Biochemist: This site mixes greasy side chains on short helical stretches with loops rich in polar groups, charges and glycine. A binder has to cover the former without stranding the latter away from water. Our target is a dinitrogenase iron-molybdenum cofactor biosynthesis domain-containing protein from Nautiliaceae.

Its sequence, possibly one domain of the protein, is: MKIAFPTNNKKTIAQHIGLSKGFLIVDTDTNEKIYLENPVMKEVQEKHIKLNGDCGEHGLGTGRVVPPMLKEAGVDAFVGREFGEGMLGNLEYVGIKTIVTDETDIDSFIKNFKI

The starting minibinder, with 71 residues, is: SPTVFEILNRMVREAKSPGAKRFFEKHRNYFRRKYAPDGNDSVTEESLSDDDKWDLQKLQRIHEIMLAQHQ

In silico complex, binder last:
Amino acid sequence: MKIAFPTNNKKTIAQHIGLSKGFLIVDTDTNEKIYLENPVMKEVQEKHIKLNGDCGEHGLGTGRVVPPMLKEAGVDAFVGREFGEGMLGNLEYVGIKTIVTDETDIDSFIKNFKI
Amino acid sequence: SPTVFEILNRMVREAKSPGAKRFFEKHRNYFRRKYAPDGNDSVTEESLSDDDKWDLQKLQRIHEIMLAQHQ
Repeated sequence: MKIAFPTNNKKTIAQHIGLSKGFLIVDTDTNEKIYLENPVMKEVQEKHIKLNGDCGEHGLGTGRVVPPMLKEAGVDAFVGREFGEGMLGNLEYVGIKTIVTDETDIDSFIKNFKI
Repeated sequence: SPTVFEILNRMVREAKSPGAKRFFEKHRNYFRRKYAPDGNDSVTEESLSDDDKWDLQKLQRIHEIMLAQHQ
């Protein structure tokens, strides 16, 4: 199965999904890893994002953009430290299982997950 | 240089919409729960975890973009 993790360094699970640099996708059957940039944070870095002074409860729009992107990449589950309502609902809507964890290390999570 | 909460408080104070204010308040609340649960907000950037340093820098970037686009 393919598990996605929000990450700033490809090693630890980011605290805030919306601010993460990207997502590490690990195929637990092959151990193949794919990294996808967070398109919202890329737009923030490039100053292409339009904020209109409104970051709302929907935040930067990460919860609308990222779930379809991860589904397109074949993600089966998304692991996070904390989920906002919009992100959680949109992940579930596209059929991605959500997992809450207190673990910070991605490799440790995967090791424990396979037990 | 300013403390973490001086930075966060400025972003909340300078937010240009109710939505932006709630966004920065949510992240300030996270930093309060983790670094100042007793109300002592003299926390410096050096005491933050690497992820929290990154998050603070990204929040500042978003705030700068928001202010620049307010015109």

Structural biologist: Nothing here has been assayed; all structures and effects on binding are model predictions. The binder meets the site mainly through its second and third helices. Each variant is built on the running best and compared with it.

Biochemist: True or false: D51H in the binder's third helix is predicted to weaken binding.

Structural biologist: True, by a wide margin. Asp51 hydrogen-bonds to Asn8 in a target loop, whereas the histidine variant cannot be placed on the target with confidence. Perhaps the ring is too bulky, or presents its polar atoms at the wrong angle. We keep Asp51.

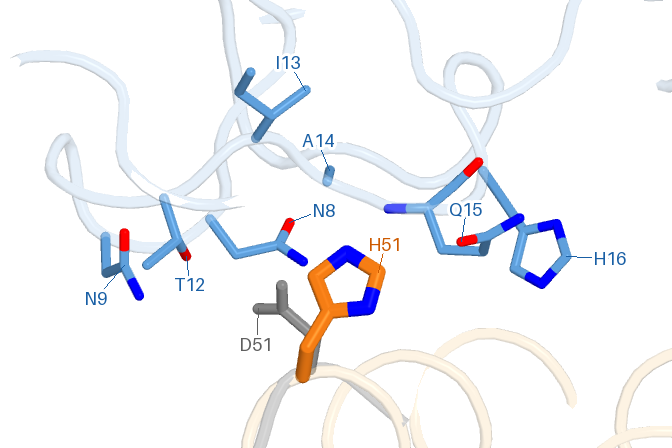
D51H overlaid on the earlier design's pose near target Asn8, Ile13 and Gln15, with the old side chain gray, the new one orange and target residues blue. These views use one predicted model apiece and draw its polar contacts as dashes; a bond that most other predictions lack is treated as absent in the text.

Biochemist: Should I prioritize H27Y, in the second helix?

Structural biologist: Yes, predicted binding rises. His27 lies against the target's His16 and Leu19, and tyrosine keeps the same partners. Its larger ring plausibly covers them better, since an aromatic face suits both an imidazole and a leucine. H27Y becomes the running best.

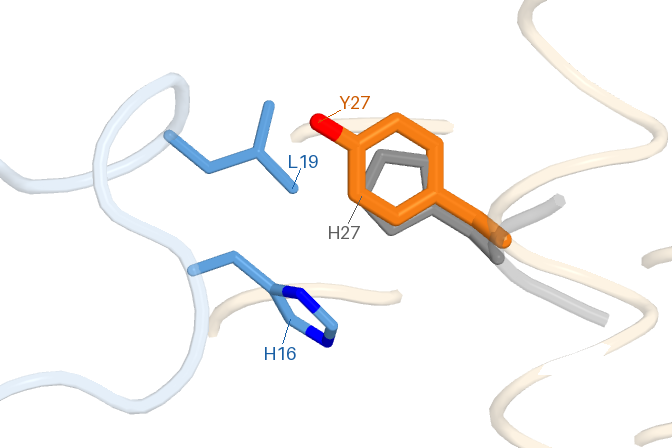
H27Y beside target His16 and Leu19.

Biochemist: Is L59D, in the third helix, an upgrade?

Structural biologist: No, it is a large predicted downgrade. The binder's Leu59 rests on the target's Leu19, and with aspartate no reliable complex emerges. A carboxylate facing leucine would give up water and get no polar partner in return, which is the likely cost. Leu59 stays.

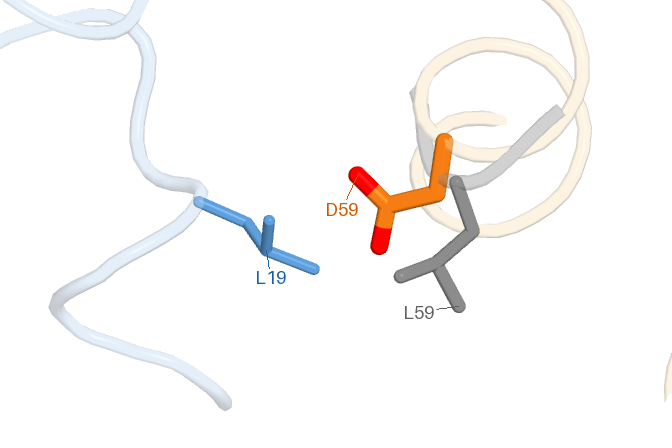
L59D superimposed on the earlier design's pose, with target Leu19.

Biochemist: True or false: A20L, in the second helix, lowers predicted affinity.

Structural biologist: False; it barely shifts. Ala20 only grazes the target's Cys55 and Gly56, while leucine settles against its Leu51 and Cys55. The binder's Gln69 also gains contact with target Lys50 and Leu51, and its His70 with Asn52, but its Asp55 leaves target His16. The added contacts bring no clear net benefit, so Ala20 remains.

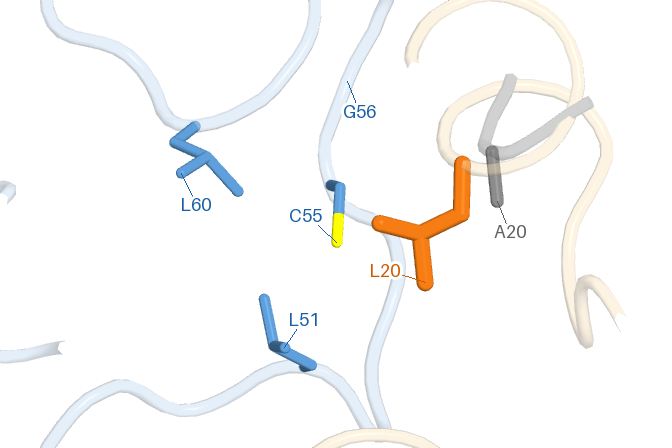
A20L among target Leu51, Cys55, Gly56 and Leu60.

Biochemist: Should I prioritize its neighbor, G19Y?

Structural biologist: No, binding is expected to fall. The binder's Gly19 skims the target loop from Asp54 to Glu57, and tyrosine leans on that loop's Gly56 and Glu57. This acidic, glycine-rich stretch offers a ring little hydrophobic surface, and glycine may allow a closer backbone approach. We keep the glycine.

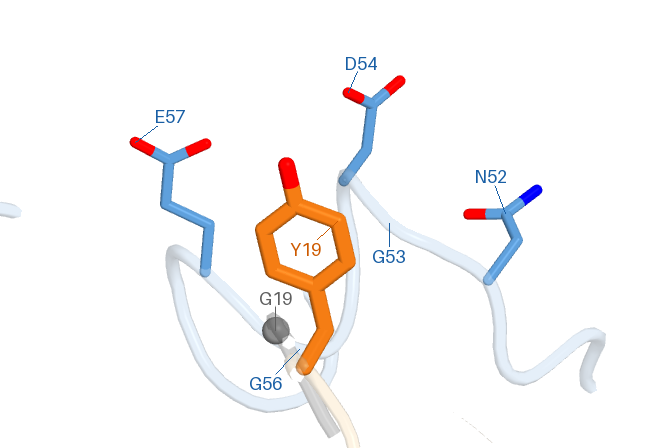
G19Y alongside the target loop containing Asp54, Gly56 and Glu57.

Biochemist: Is R61L, in the third helix, an upgrade?

Structural biologist: Yes, a predicted upgrade. Arg61 touches the target's Val44 and Lys47 and hydrogen-bonds to its Gln45 backbone, but also holds a positive charge near that lysine. Leucine gives up the hydrogen bond and nestles against Val44 and Gln45. Relief from repulsion, together with a nonpolar partner for valine, probably outweighs the loss. The running best is now H27Y/R61L.

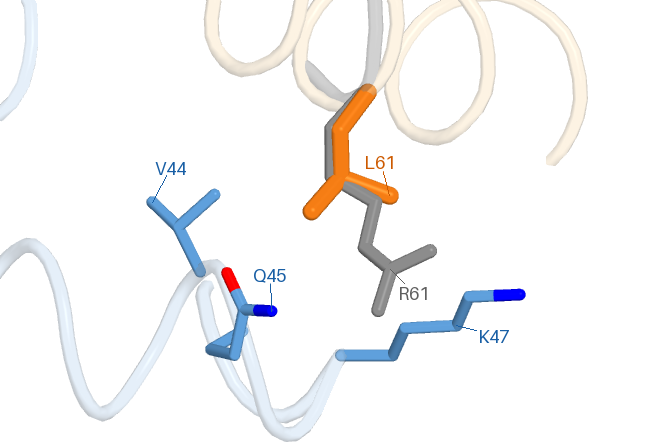
R61L with target Val44, Gln45 and Lys47.

Biochemist: True or false: D55L, on the same helix, makes for a weaker predicted binder.

Structural biologist: True. The binder's Asp55 sits against target His16 and Leu19, and so does leucine, while the binder's Leu61 picks up target Lys47. The contacts alone don't explain the drop, though a polar side chain may be better company for histidine. Asp55 is retained.

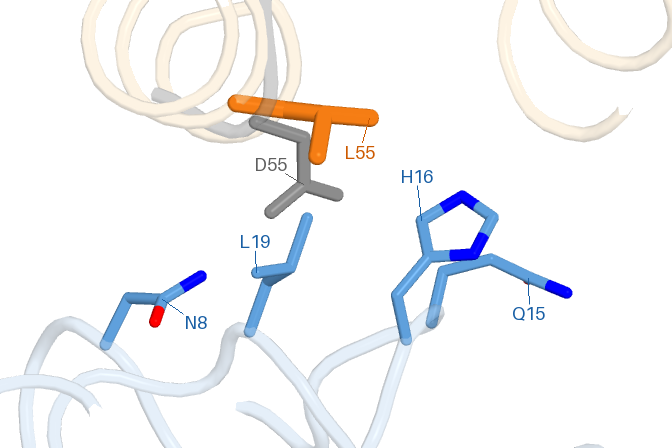
D55L near target Asn8, Gln15, His16 and Leu19.

Biochemist: Should I prioritize Y27V?

Structural biologist: No, modelled binding falls. Tyr27 spans the target's His16 and Leu19, but valine reaches only His16. The binder's Phe23 now meets Leu19, and its Lys26 forms a salt bridge with target Glu82, without making up the difference. Both this variant and the histidine comparison suggest that a broad ring is useful here. Tyr27 stays.

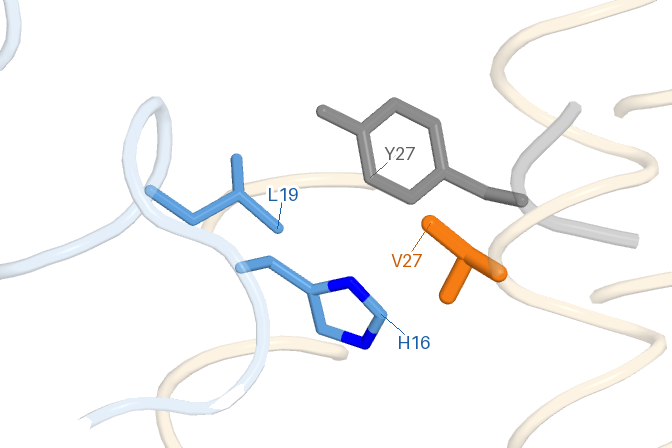
Y27V next to target His16 and Leu19.

Biochemist: Is R22F, in the second helix, an upgrade?

Structural biologist: No, more of a sidegrade in the predictions. Arg22 has no consistent target partner in the running best. Phenylalanine lies against the target's Gly56 and Glu57, but the binder's Ser17 loses its hydrogen bond to the target's Gly53 backbone. Gain and loss may cancel, and Arg22 is kept.

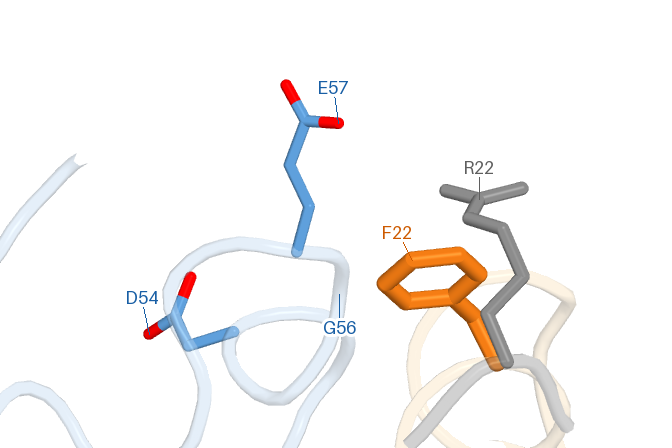
R22F by target Asp54, Gly56 and Glu57.

Biochemist: True or false: L59F weakens the modelled binding.

Structural biologist: True, severely. Phenylalanine meets the target's Leu19 just as Leu59 does, but the binder's Ile62 loses touch with target Val44. The bigger ring may wedge the surfaces apart. Taken with aspartate, it suggests that this position needs both nonpolar character and about leucine's size. We keep Leu59.

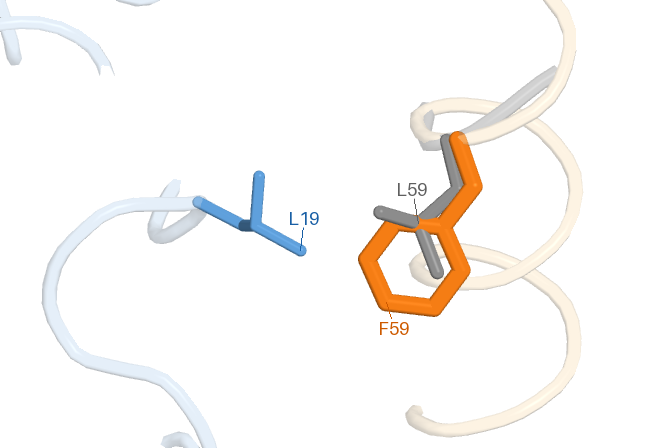
L59F against target Leu19.

Biochemist: Should I prioritize I62R, a turn further along that helix?

Structural biologist: No, predicted binding falls steeply. Ile62 contacts Val44 on a target helix and Leu60 on a target loop. With arginine, the way the proteins meet becomes uncertain. A long, charged side chain is probably hard to accommodate between those hydrocarbons, so Ile62 stays.

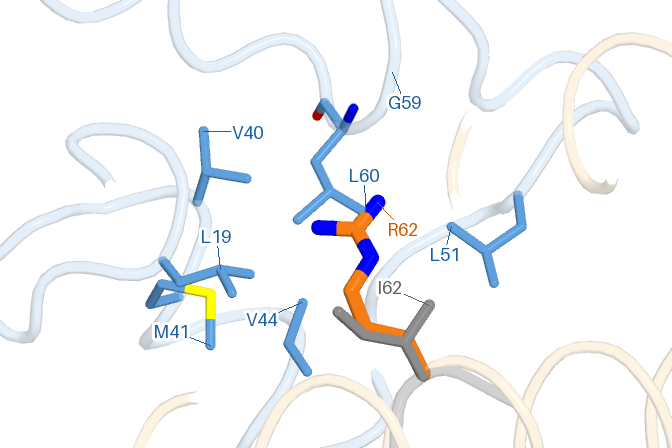
I62R laid onto the earlier design's pose, amid target Leu19, Val44, Leu51 and Leu60.

Biochemist: Is the opposite charge, I62E, an upgrade?

Structural biologist: No, another large predicted downgrade. Glutamate also leaves no trustworthy bound arrangement, so its contacts are unknown. That both signs fare so poorly suggests a cost to burying any charge beside target Val44 and Leu60. The running best is unchanged.

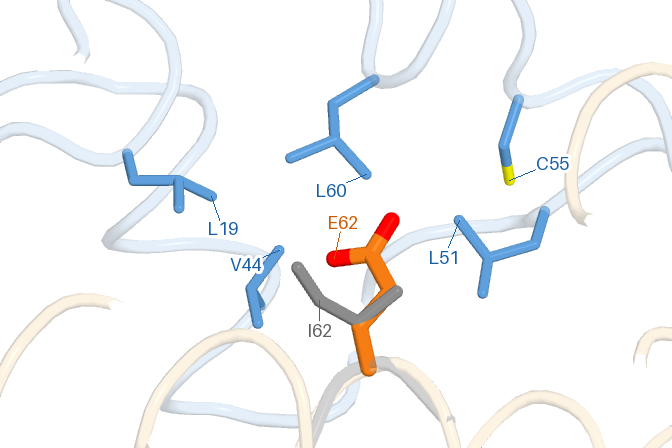
I62E overlaid on the earlier design's pose, with target Leu19, Val44, Leu51 and Leu60.

Biochemist: True or false: I65L, also in the third helix, reduces expected affinity.

Structural biologist: False; it hardly moves. Ile65 touches the target's Val44, Lys47, Ile49 and Leu51, whereas leucine keeps only Val44 and Lys47. The contacts don't explain why that costs so little, but the position seems to tolerate either shape. With no clear gain, Ile65 remains.

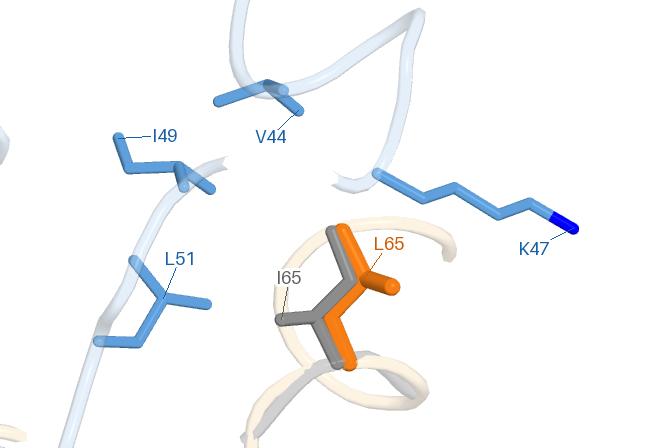
I65L among target Val44, Lys47, Ile49 and Leu51.

Biochemist: Should I prioritize the same replacement at the earlier position, I62L?

Structural biologist: No, computed binding falls, though less than with either charge. Leucine retains the target's Val44 and Leu60, but the binder's Ile65 slips away from target Ile49. Moving the branch point may disturb neighboring packing. Position 62 appears sensitive to shape as well as polarity, and it keeps isoleucine.

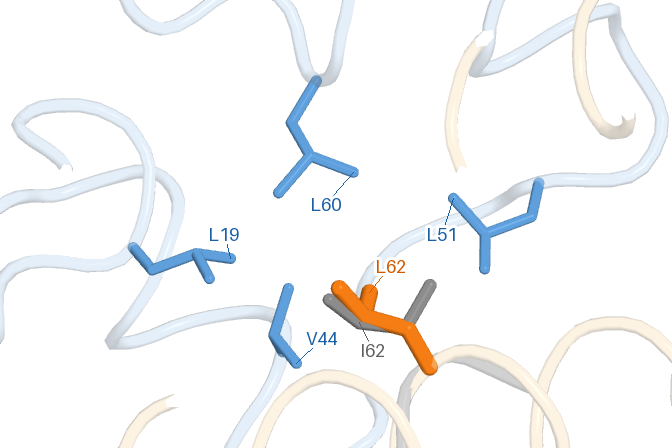
I62L surrounded by target Leu19, Val44, Leu51 and Leu60.

Biochemist: Is D51N/K58M, both in the third helix, an upgrade?

Structural biologist: Yes, the pair is a predicted upgrade. Asn51 preserves aspartate's hydrogen bond to target Asn8 and adds one to the target's Ile13 backbone. Unlike histidine, it keeps aspartate's size, and unlike aspartate, it can donate a hydrogen bond. Met58 keeps lysine's contact with target Met41 and also meets Gln45, offering an uncharged chain to that helix.

The binder's Trp54 gains contact with target Gln45 too, and its Asp55 now hydrogen-bonds to target His16 instead of simply resting against it. Neither replacement appears alone, so the credit cannot be divided. Both join the running best.

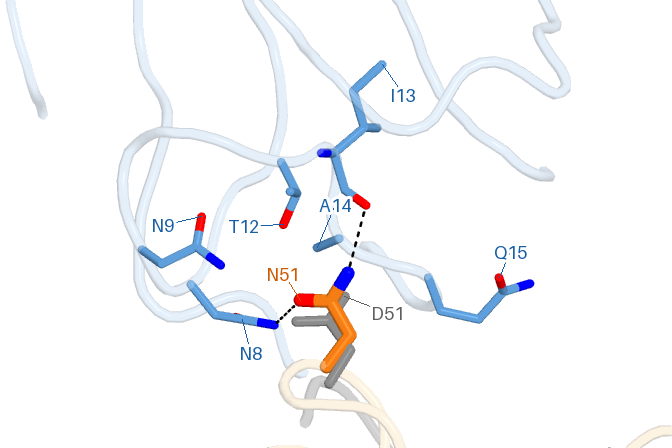
D51N with target Asn8, Thr12, Ile13 and Gln15.

Biochemist: True or false: D55L, on this new background, weakens predicted binding.

Structural biologist: True, and this time greatly. Leucine touches the target's His16 and Leu19 but cannot reproduce Asp55's hydrogen bond to the histidine. The binder's Asn51 also loses its bond to the target's Ile13 backbone. Aspartate is favored on both backgrounds, and the larger penalty here may reflect its part in a linked polar network. Asp55 stays.

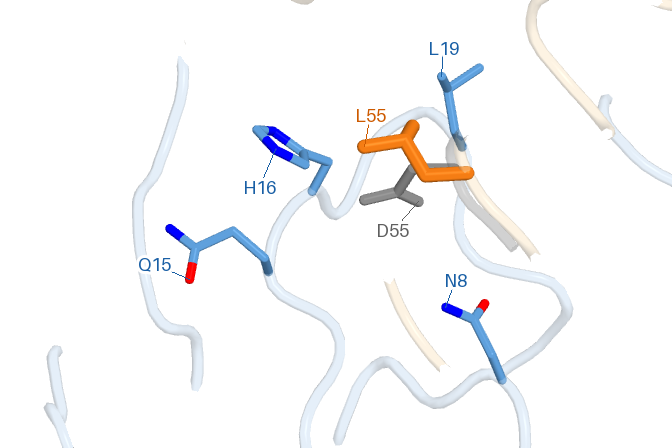
D55L on the updated binder, near target Asn8, Gln15, His16 and Leu19.

Biochemist: Which design is best overall?

Structural biologist: H27Y/D51N/K58M/R61L, which is predicted to bind far better than the starting design, through a confidently modelled interface.

Its sequence is: SPTVFEILNRMVREAKSPGAKRFFEKYRNYFRRKYAPDGNDSVTEESLSDNDKWDLQMLQLIHEIMLAQHQ

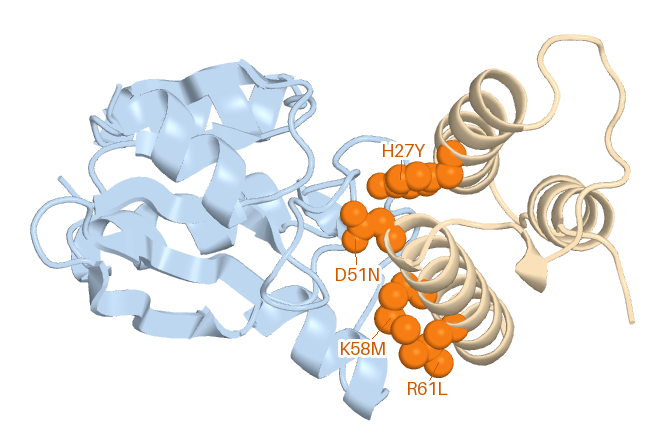
The whole final complex, with the target pale blue, the binder pale orange and side chains that differ from the start as orange spheres.

Biochemist: So what does this target want from a binder?

Structural biologist: The predictions favor a closely fitted aliphatic center: binder Leu59 against target Leu19, and binder Ile62 against target Val44 and Leu60. Along the target helix bearing Met41, Val44 and Gln45, they favor leucine at binder position 61, with isoleucine or leucine at 65. Tyrosine is preferred at binder position 27, spanning target His16 and Leu19.

At the polar edge, they favor binder Asp55 by target His16, and a small hydrogen-bonding residue at binder position 51 by target Asn8. Asparagine there is supported only together with methionine at 58. The binder's Phe23, Tyr30, Trp54 and Gln69 also contact the target in the final model, but no variant probes them.

Extra bulk at binder positions 20 and 22 brings no clear predicted gain. The predictions argue against charge at 62, leucine at 62 or 55, aspartate or phenylalanine at 59, histidine at 51, valine at 27, tyrosine at 19, and a positive charge at 61 beside the target's Lys47.